# Mutating a nanobody against the RelE toxin

The target is the addiction module toxin RelE from Phyllobacterium zundukense.

Target sequence: MKQLKFLGDSIKRLRDFPAFARQDAGYQLDKVQRGEEPDDYKPMPSISRGVAEIRIWDDSGTYRLIYTAKMPDAVCVLSVFQKKTQTTRAQEIRLA

Starting nanobody, numbered sequentially along the chain: QVQLQESGGGLVQAGGSLRLSCAASGSIFSDDDNGWYRQAPGKQRELLASITDDDKTTYADSVKDRFTISRDNAKNTVYLQINSLKPEDTAVYYCNSLVLREDGTLEIYWGQGTQVTVSS

The predicted pose of the binder on its target:
Amino acid sequence: MKQLKFLGDSIKRLRDFPAFARQDAGYQLDKVQRGEEPDDYKPMPSISRGVAEIRIWDDSGTYRLIYTAKMPDAVCVLSVFQKKTQTTRAQEIRLA
Amino acid sequence: QVQLQESGGGLVQAGGSLRLSCAASGSIFSDDDNGWYRQAPGKQRELLASITDDDKTTYADSVKDRFTISRDNAKNTVYLQINSLKPEDTAVYYCNSLVLREDGTLEIYWGQGTQVTVSS
């Protein structure tokens, strides 16, 4: 089971999700730690190979977690955001 | 750290009701989010309801008029009242406790599940 590492302010942003979205996000990250795929994800090769986006659907909006699990011992959460900030967050992910 | 056990499942006729219980045990009292999920054979586990440490509740659209999550902190137990049951509600029901610590540790604890079977 891989360790989970949150880069930058991603842990704080995850805590700020609505509770339903936070529950789902936690469940999806737990699956990735165990070597399973999230229920709804998209590879993000434009950022880097091995990077993907978990998609979280909620009544308040859609949420994204950008992560990589290419390391054998860790899952790194690179960015966490709501879709409305997607463009800004994508640029921030590349600077990370 | 936390052990969870679901109970209250069983066989029930369509239109019936059940109350599922999720008892936590261990030395650490939960200040965490709790959730109820279900998983039917061959399907993905789906989130049904959540309750925060300050008792704010949220539900999946598919169940929000029929299911009620609640918590009794004195008994360290979370409940899911499931009403107006339909055959498509047949599944194993799981509770969890989600802990997101300041050091970046995410811990999720699952119960073993309780089977709910709704006959037509």

All structures and binding changes described here are computed predictions rather than measurements.

## Trial 1: G35T+T58V+L100V

Binder G35 in CDR1 grazes target Q23, T58 in CDR2 rests on target F20, and L100 in CDR3 lies against target F6, I11, L14 and R15. Mutating all three leaves predicted binding essentially unchanged. The threonine hydrogen-bonds to target Q23, V58 adds target A19, and V100 trades target F6 for R22. Framework Y37 loses some of its hold on the target, so gains and losses may cancel.

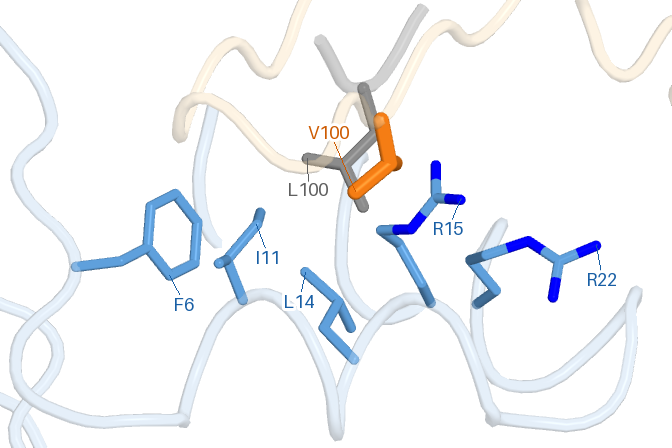
L100V beside target F6, I11, L14, R15 and R22, with the old side chain gray, the new one orange and target residues blue. Dashes in these pictures mark polar contacts in a single prediction; the text counts only contacts that most of the models share.

## Trial 2: D33W+S50E+N96Y

Binder D33 in CDR1 forms a salt bridge with target R22, S50 in CDR2 skims target A19, F20 and Q23, and N96 in CDR3 hydrogen-bonds to that same glutamine. The variant is a far poorer predicted binder, with no reliable pose. Removing a charge pair while enlarging three side chains probably overcrowds a polar region.

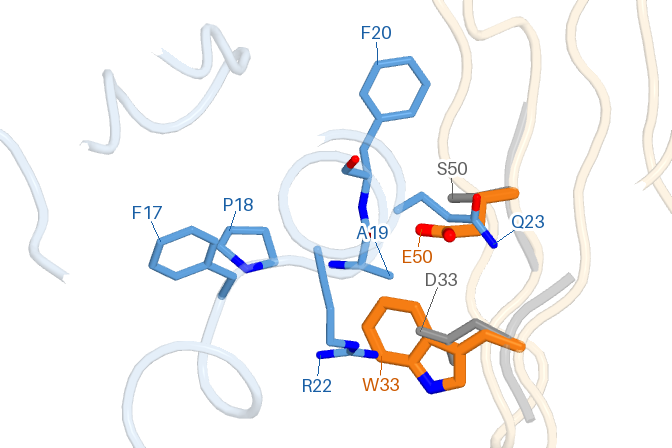
D33W+S50E laid onto the earlier pose, near target A19, F20, R22 and Q23.

## Trial 3: S50H+L98I+L106Y

Along with S50, this trial changes the binder's CDR3 leucines L98, against target Q23 and G26, and L106, against target L4, G26 and L29. The mutations are predicted to destabilize the complex severely. No trustworthy placement emerges; either new ring, or the altered branching at 98, could spoil the fit.

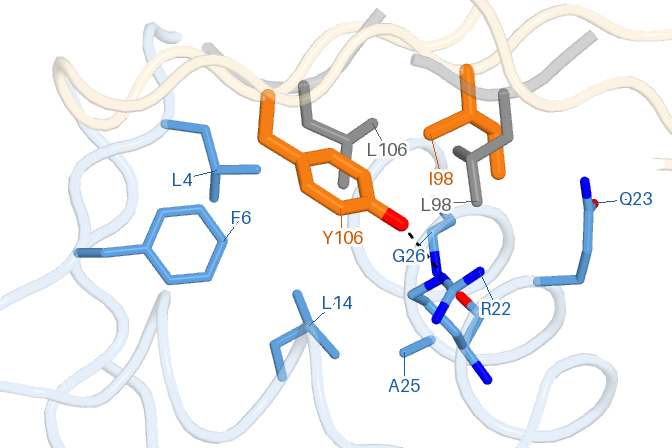
L106Y+L98I with target L4, F6, Q23 and G26.

## Trial 4: D33Y+E102D+L106T

Binder D33 pairs with target R22, E102 in CDR3 lightly touches target R15, and L106 covers target L4 and L29. Replacing them is predicted to diminish binding sharply, and the pose becomes uncertain. Losing the salt bridge or the leucine's nonpolar surface seems more consequential than shortening a peripheral acid.

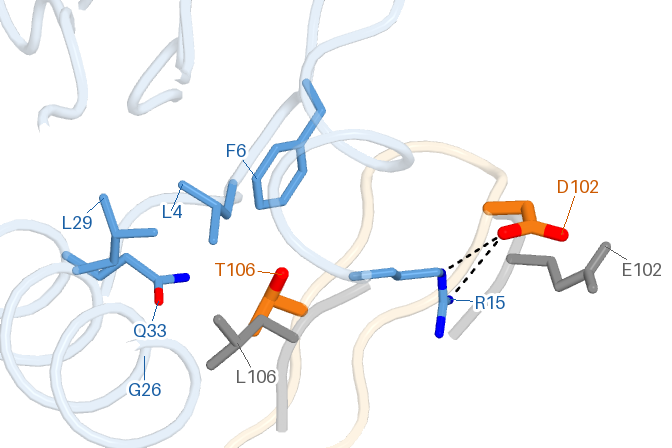
L106T+E102D with target L4, F6, R15 and L29.

## Trial 5: S50W

Binder S50, marginally in contact with target A19, F20 and Q23, becomes tryptophan. This alone gives a much poorer predicted binder that cannot be placed with confidence. The serine apparently occupies a tight space against the target helix, which could also account for trials 2 and 3.

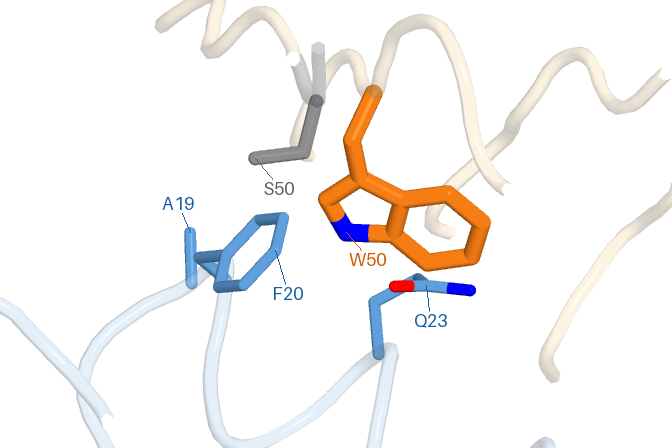
S50W beside target A19, F20 and Q23.

## Trial 6: T58S+Y59W+E102G

In the binder's CDR2, T58 leans on target F20 and Y59 brushes it, while E102 in CDR3 just reaches target R15. Predicted binding stays about level. Serine retains the contact with target F20, and the other two positions remain peripheral, which probably explains their tolerance.

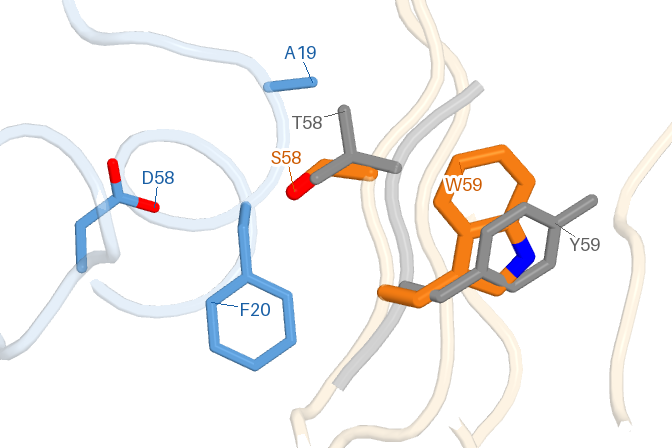
T58S+Y59W near target A19, F20 and D58.

## Trial 7: T58V+L98Y+L100S

Binder T58 meets target F20, L98 meets target Q23 and G26, and L100 fills the patch around target I11, L14 and R15. This combination is predicted to destabilize the complex greatly. Although Y98 hydrogen-bonds to the helix backbone, S100 makes no lasting contact. T58V was tolerated in trial 1, so the vacated patch or the bulky tyrosine is the likelier cause.

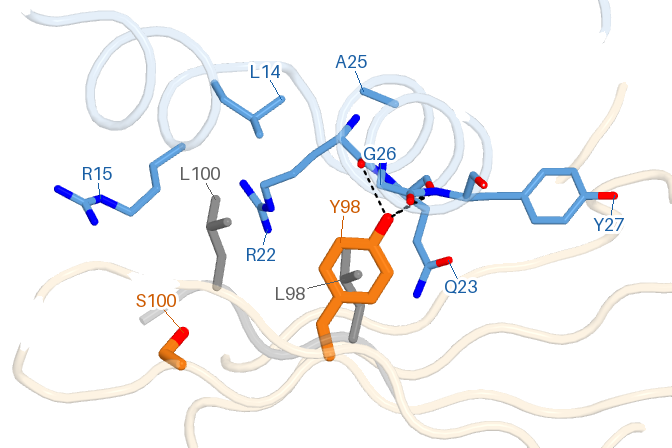
L98Y+L100S with target L14, R15, Q23 and G26.

## Trial 8: L100I

Binder L100, which touches target F6, I11, L14 and R15 and bonds to the arginine through its backbone, becomes isoleucine. The change is predicted to boost binding, and the variant becomes the parent sequence. I100 keeps target L14, R15 and the backbone bond, while framework K64 gains a salt bridge with target D59. The local contacts do not explain the gain; the nanobody may settle differently as a whole.

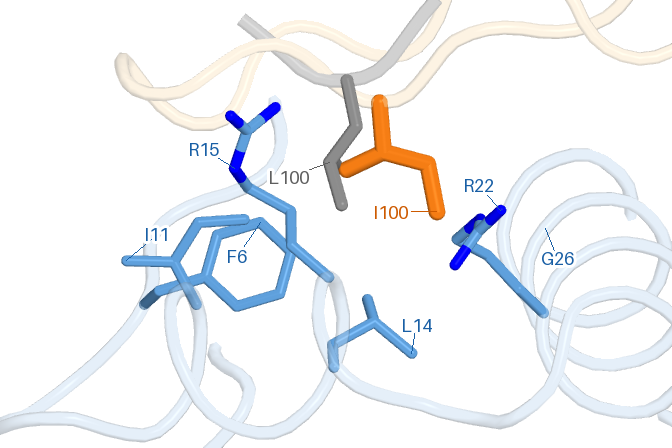
L100I among target F6, I11, L14 and R15.

## Trial 9: G35I+I100T+R101W

Binder G35 sits near target Q23, I100 rests on target L14 and R15, and R101 in CDR3 skirts target I11 and R15. The result is a far poorer predicted binder without a dependable pose. Threonine makes position 100 more polar, as serine did, though added bulk at 35 or 101 may also matter.

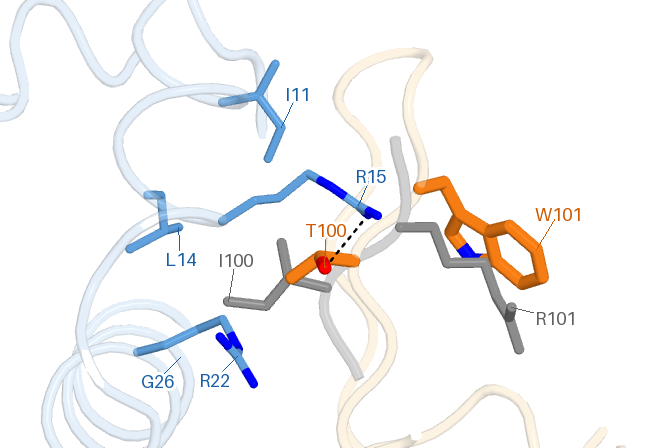
I100T+R101W with target I11, L14 and R15.

## Trial 10: T58G+I100Y+I108V

Binder T58 contacts target F20, I100 contacts target L14 and R15, and I108 in CDR3 contacts target D30. Together the mutations are predicted to stabilize the complex, and all three enter the parent sequence. Y100 lies against target I11 and R15, V108 stays on target D30, and binder S50 now hydrogen-bonds to the backbone of target A19. Glycine may let CDR2 approach more closely, and a ring suits the arginine's flat end, but neither effect is isolated.

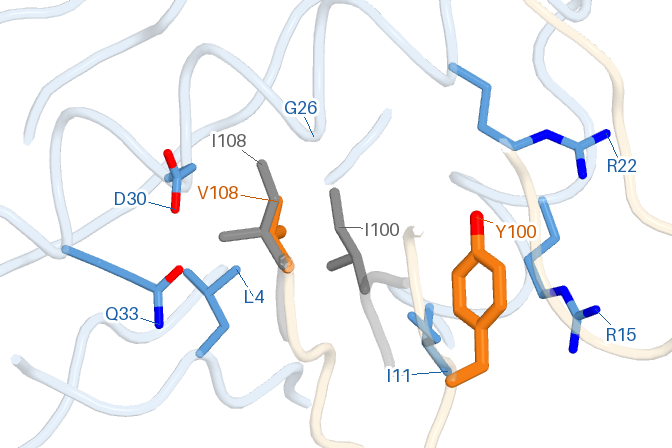
I100Y+I108V near target I11, R15 and D30, with the old binder laid onto the new pose.

## Trial 11: K56S

Binder K56 in CDR2 has only a glancing contact with target A19. Serine makes no appreciable difference to predicted binding, and the parent sequence stands. It is equally remote from the target, suggesting that the lysine contributes little.

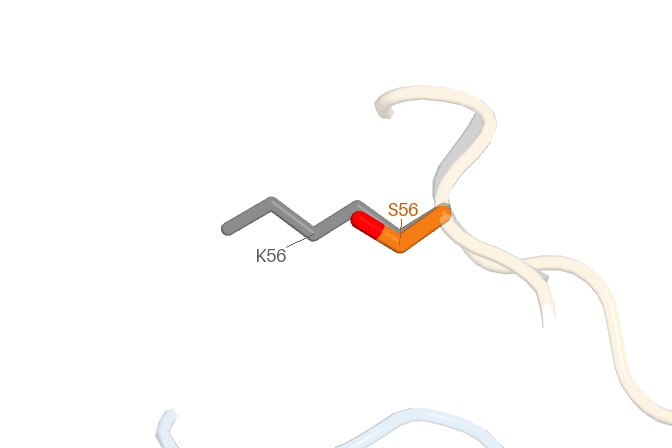
K56S, with no target residue close enough to be drawn.

## Trial 12: D31S+N34D+G58A

The binder's CDR1 residues D31 and N34 graze target R15 and Q23 respectively, and G58 lies near target A19 and F20. Mutating them is predicted to diminish binding greatly. A58 reaches target F20, but S31 loses contact, and the salt bridges from binder D53 to target R22 and binder K64 to target D59 disappear. Larger residues at 58 were tolerated earlier, so the relocated CDR1 charge may be responsible.

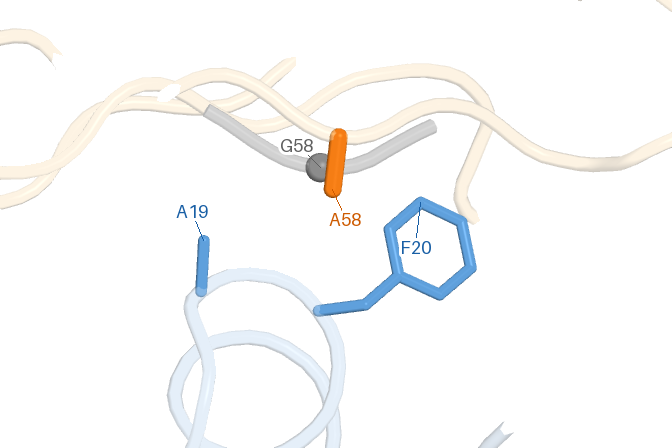
G58A beside target A19 and F20.

## Trial 13: N34G+G35V+L98R

Binder N34 and G35 border target Q23, while L98 lies over target Q23 and G26. This variant is a much poorer predicted binder, and its pose is unresolved. Valine and arginine may crowd the helix, or glycine may loosen the end of CDR1.

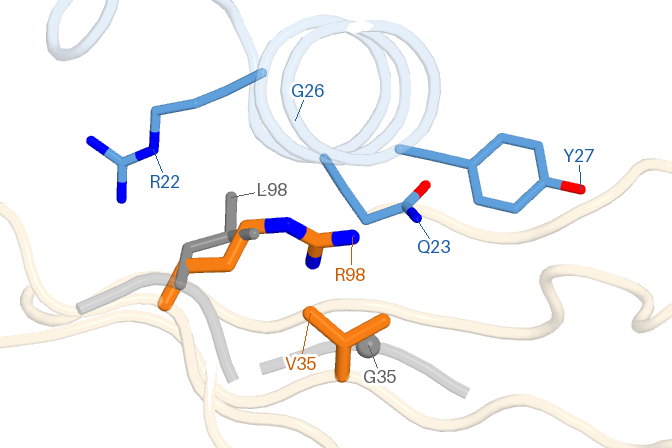
L98R+G35V with target R22, Q23, G26 and Y27.

## Trial 14: F29D+K56S+L98Q

Binder F29 in CDR1 has no steady partner, K56 brushes target A19, and L98 covers target Q23 and G26. The new design is a better predicted binder and takes over as the parent sequence. Q98 preserves the leucine's contacts and adds a hydrogen bond to the backbone of target Q23, while binder S50 gains one to the backbone of target F20. Binder D53 loses its salt bridges. Because K56S alone was neutral, glutamine is the plausible source, although an indirect effect of F29D remains possible.

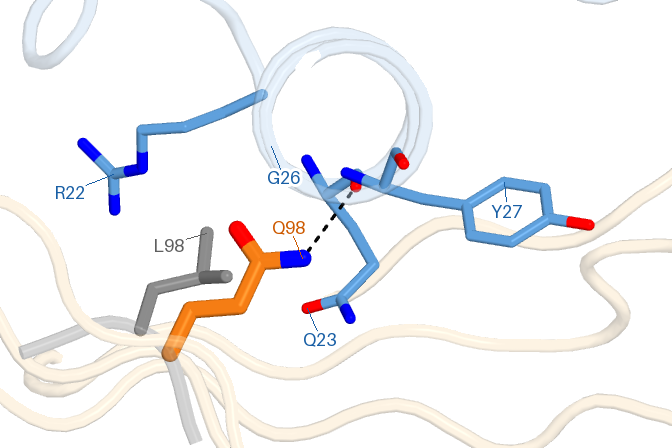
L98Q with target R22, Q23, G26 and Y27.

## Trial 15: D31E+N34H+N96S

Binder D31 now forms a salt bridge with target R15, N34 skims target Q23, and N96 hydrogen-bonds to it. These mutations neither boost nor diminish predicted binding noticeably. Glutamate conserves the salt bridge, whereas serine gives up the hydrogen bond, which therefore appears dispensable here.

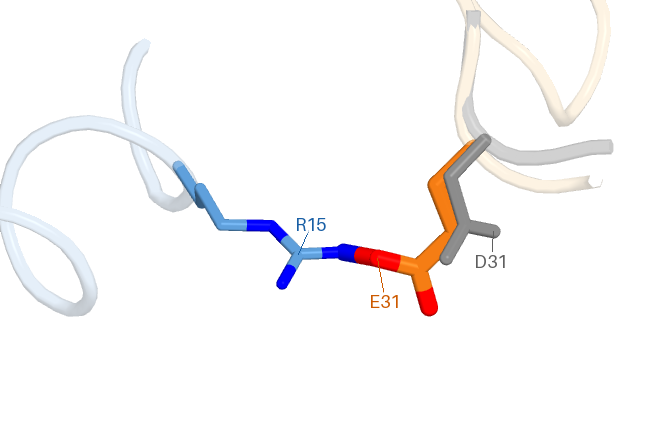
D31E beside target R15.

## Trial 16: N34L+N96H+G104S

Binder N34 and N96 adjoin target Q23, and G104 in CDR3 passes close to target F6 and I11. A large destabilization of the complex is predicted. H96 presses against target Q23 and bonds to it, while binder Y37 loses a hydrogen bond to that side chain and Q98 loses its bond to the residue's backbone. The ring may displace these neighbors.

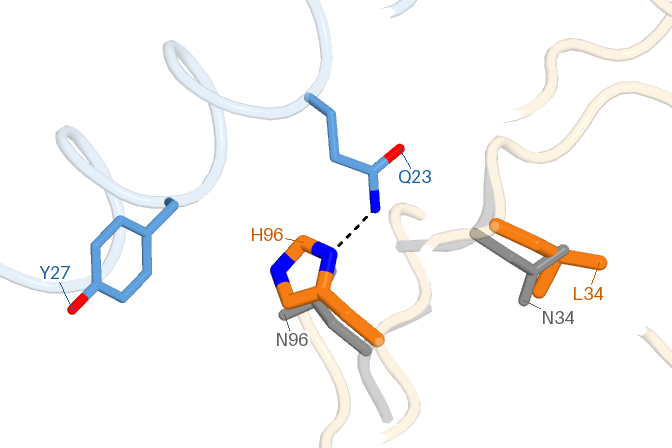
N96H+N34L with target Q23 and Y27.

## Trial 17: S56E+Y59W+T105Y

Binder S56, Y59 and the CDR3 residue T105 lightly touch target A19, F20 and I11 respectively. Enlarging them yields a far poorer predicted binder. Yet E56 engages target P18 and A19, Y105 reaches target Q3 and K5, and binder D53 regains its salt bridges. The bridge from binder K64 to target D59 breaks, but the contacts do not explain so large a decline.

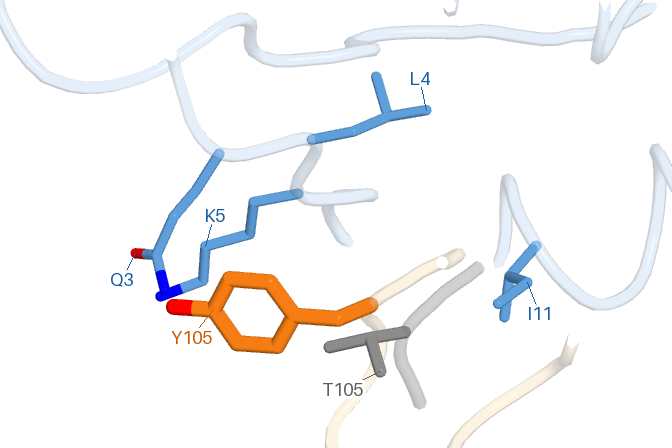
T105Y near target Q3, L4, K5 and I11.

## Trial 18: S50D

Binder S50 hydrogen-bonds to the backbone of target A19 and F20 and touches target Q23. Aspartate is predicted to diminish binding. It contacts all three but forms neither bond, and binder T52, A60 and K64 lose contacts too. A carboxylate cannot donate hydrogen bonds as a hydroxyl does, and it is probably too large and costly to bury here.

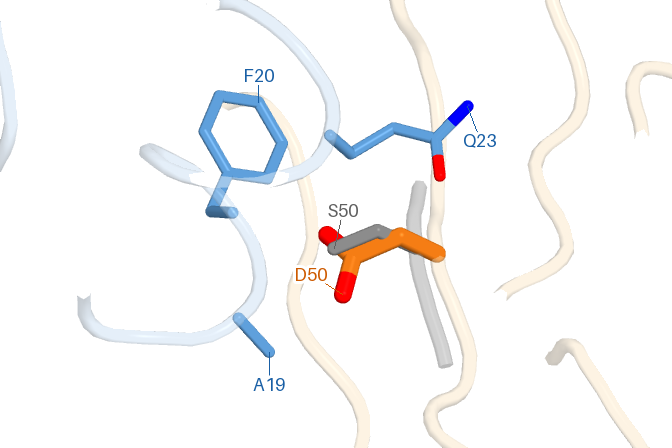
S50D against target A19, F20 and Q23.

## Trial 19: G58S+N96R+G104T

Binder G58 lies near target A19 and F20, N96 bonds to target Q23, and G104 borders target F6 and I11. The substitutions are predicted to destabilize the complex strongly. S58 meets target F20, but R96 only grazes target Q23, G26 and D30, and binder Y37, L47 and Q98 lose interactions. Crowding at 96 would fit the earlier tyrosine and histidine variants, although CDR3 may also need its glycine.

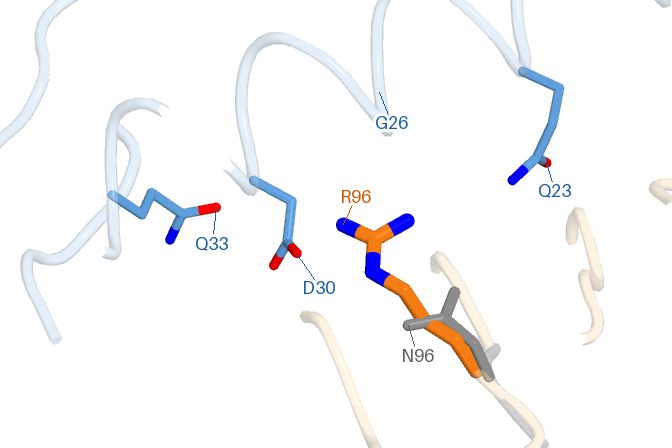
N96R near target Q23, G26 and D30, with the old binder laid onto the new pose.

## The resulting design and the target's preferences

The best design comes from trial 14 and carries F29D+K56S+T58G+L98Q+L100Y+I108V. It is a far better predicted binder than the starting nanobody, with a confidently modelled interface.

Final sequence: QVQLQESGGGLVQAGGSLRLSCAASGSIDSDDDNGWYRQAPGKQRELLASITDDDSTGYADSVKDRFTISRDNAKNTVYLQINSLKPEDTAVYYCNSQVYREDGTLEVYWGQGTQVTVSS

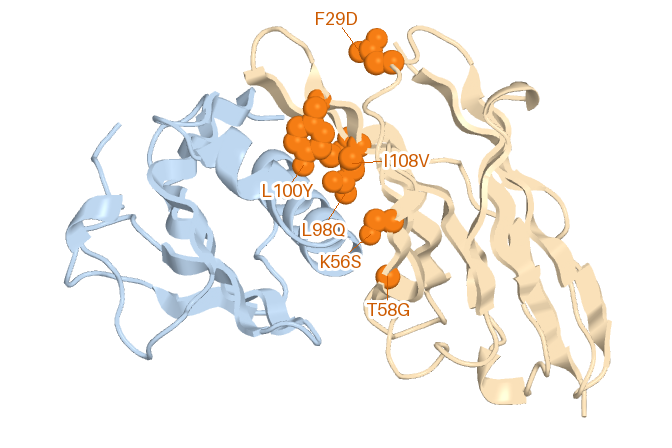
The final complex, with the target pale blue, the binder pale orange and side chains that differ from the start as orange spheres.

The predictions favor a close fit along the target helix from A19 to D30, centered on Q23. Binder Y37, N96 and Q98 hydrogen-bond to that residue, while framework L47 covers target F20 and W110 covers target Y27. Position 50 is best left a serine that can bond to the helix backbone. Position 96 suits a small polar residue, and 98 suits glutamine or leucine.

Around the helix, the favored design places a side chain with ample nonpolar surface, such as isoleucine or tyrosine, at 100 by target R15, and leucine at 106 against the strand bearing target L4 and F6. Acids at binder 31 and 33 pair with target R15 and R22, and binder K64 pairs with target D59.

The predictions argue most directly against bulk or negative charge at binder position 50. Less certainly, since these mutations came in combinations, they disfavor large residues at 96, small polar ones at 100, and replacing D33, G104 or L106. Extra contacts at the rim do not by themselves improve predicted binding.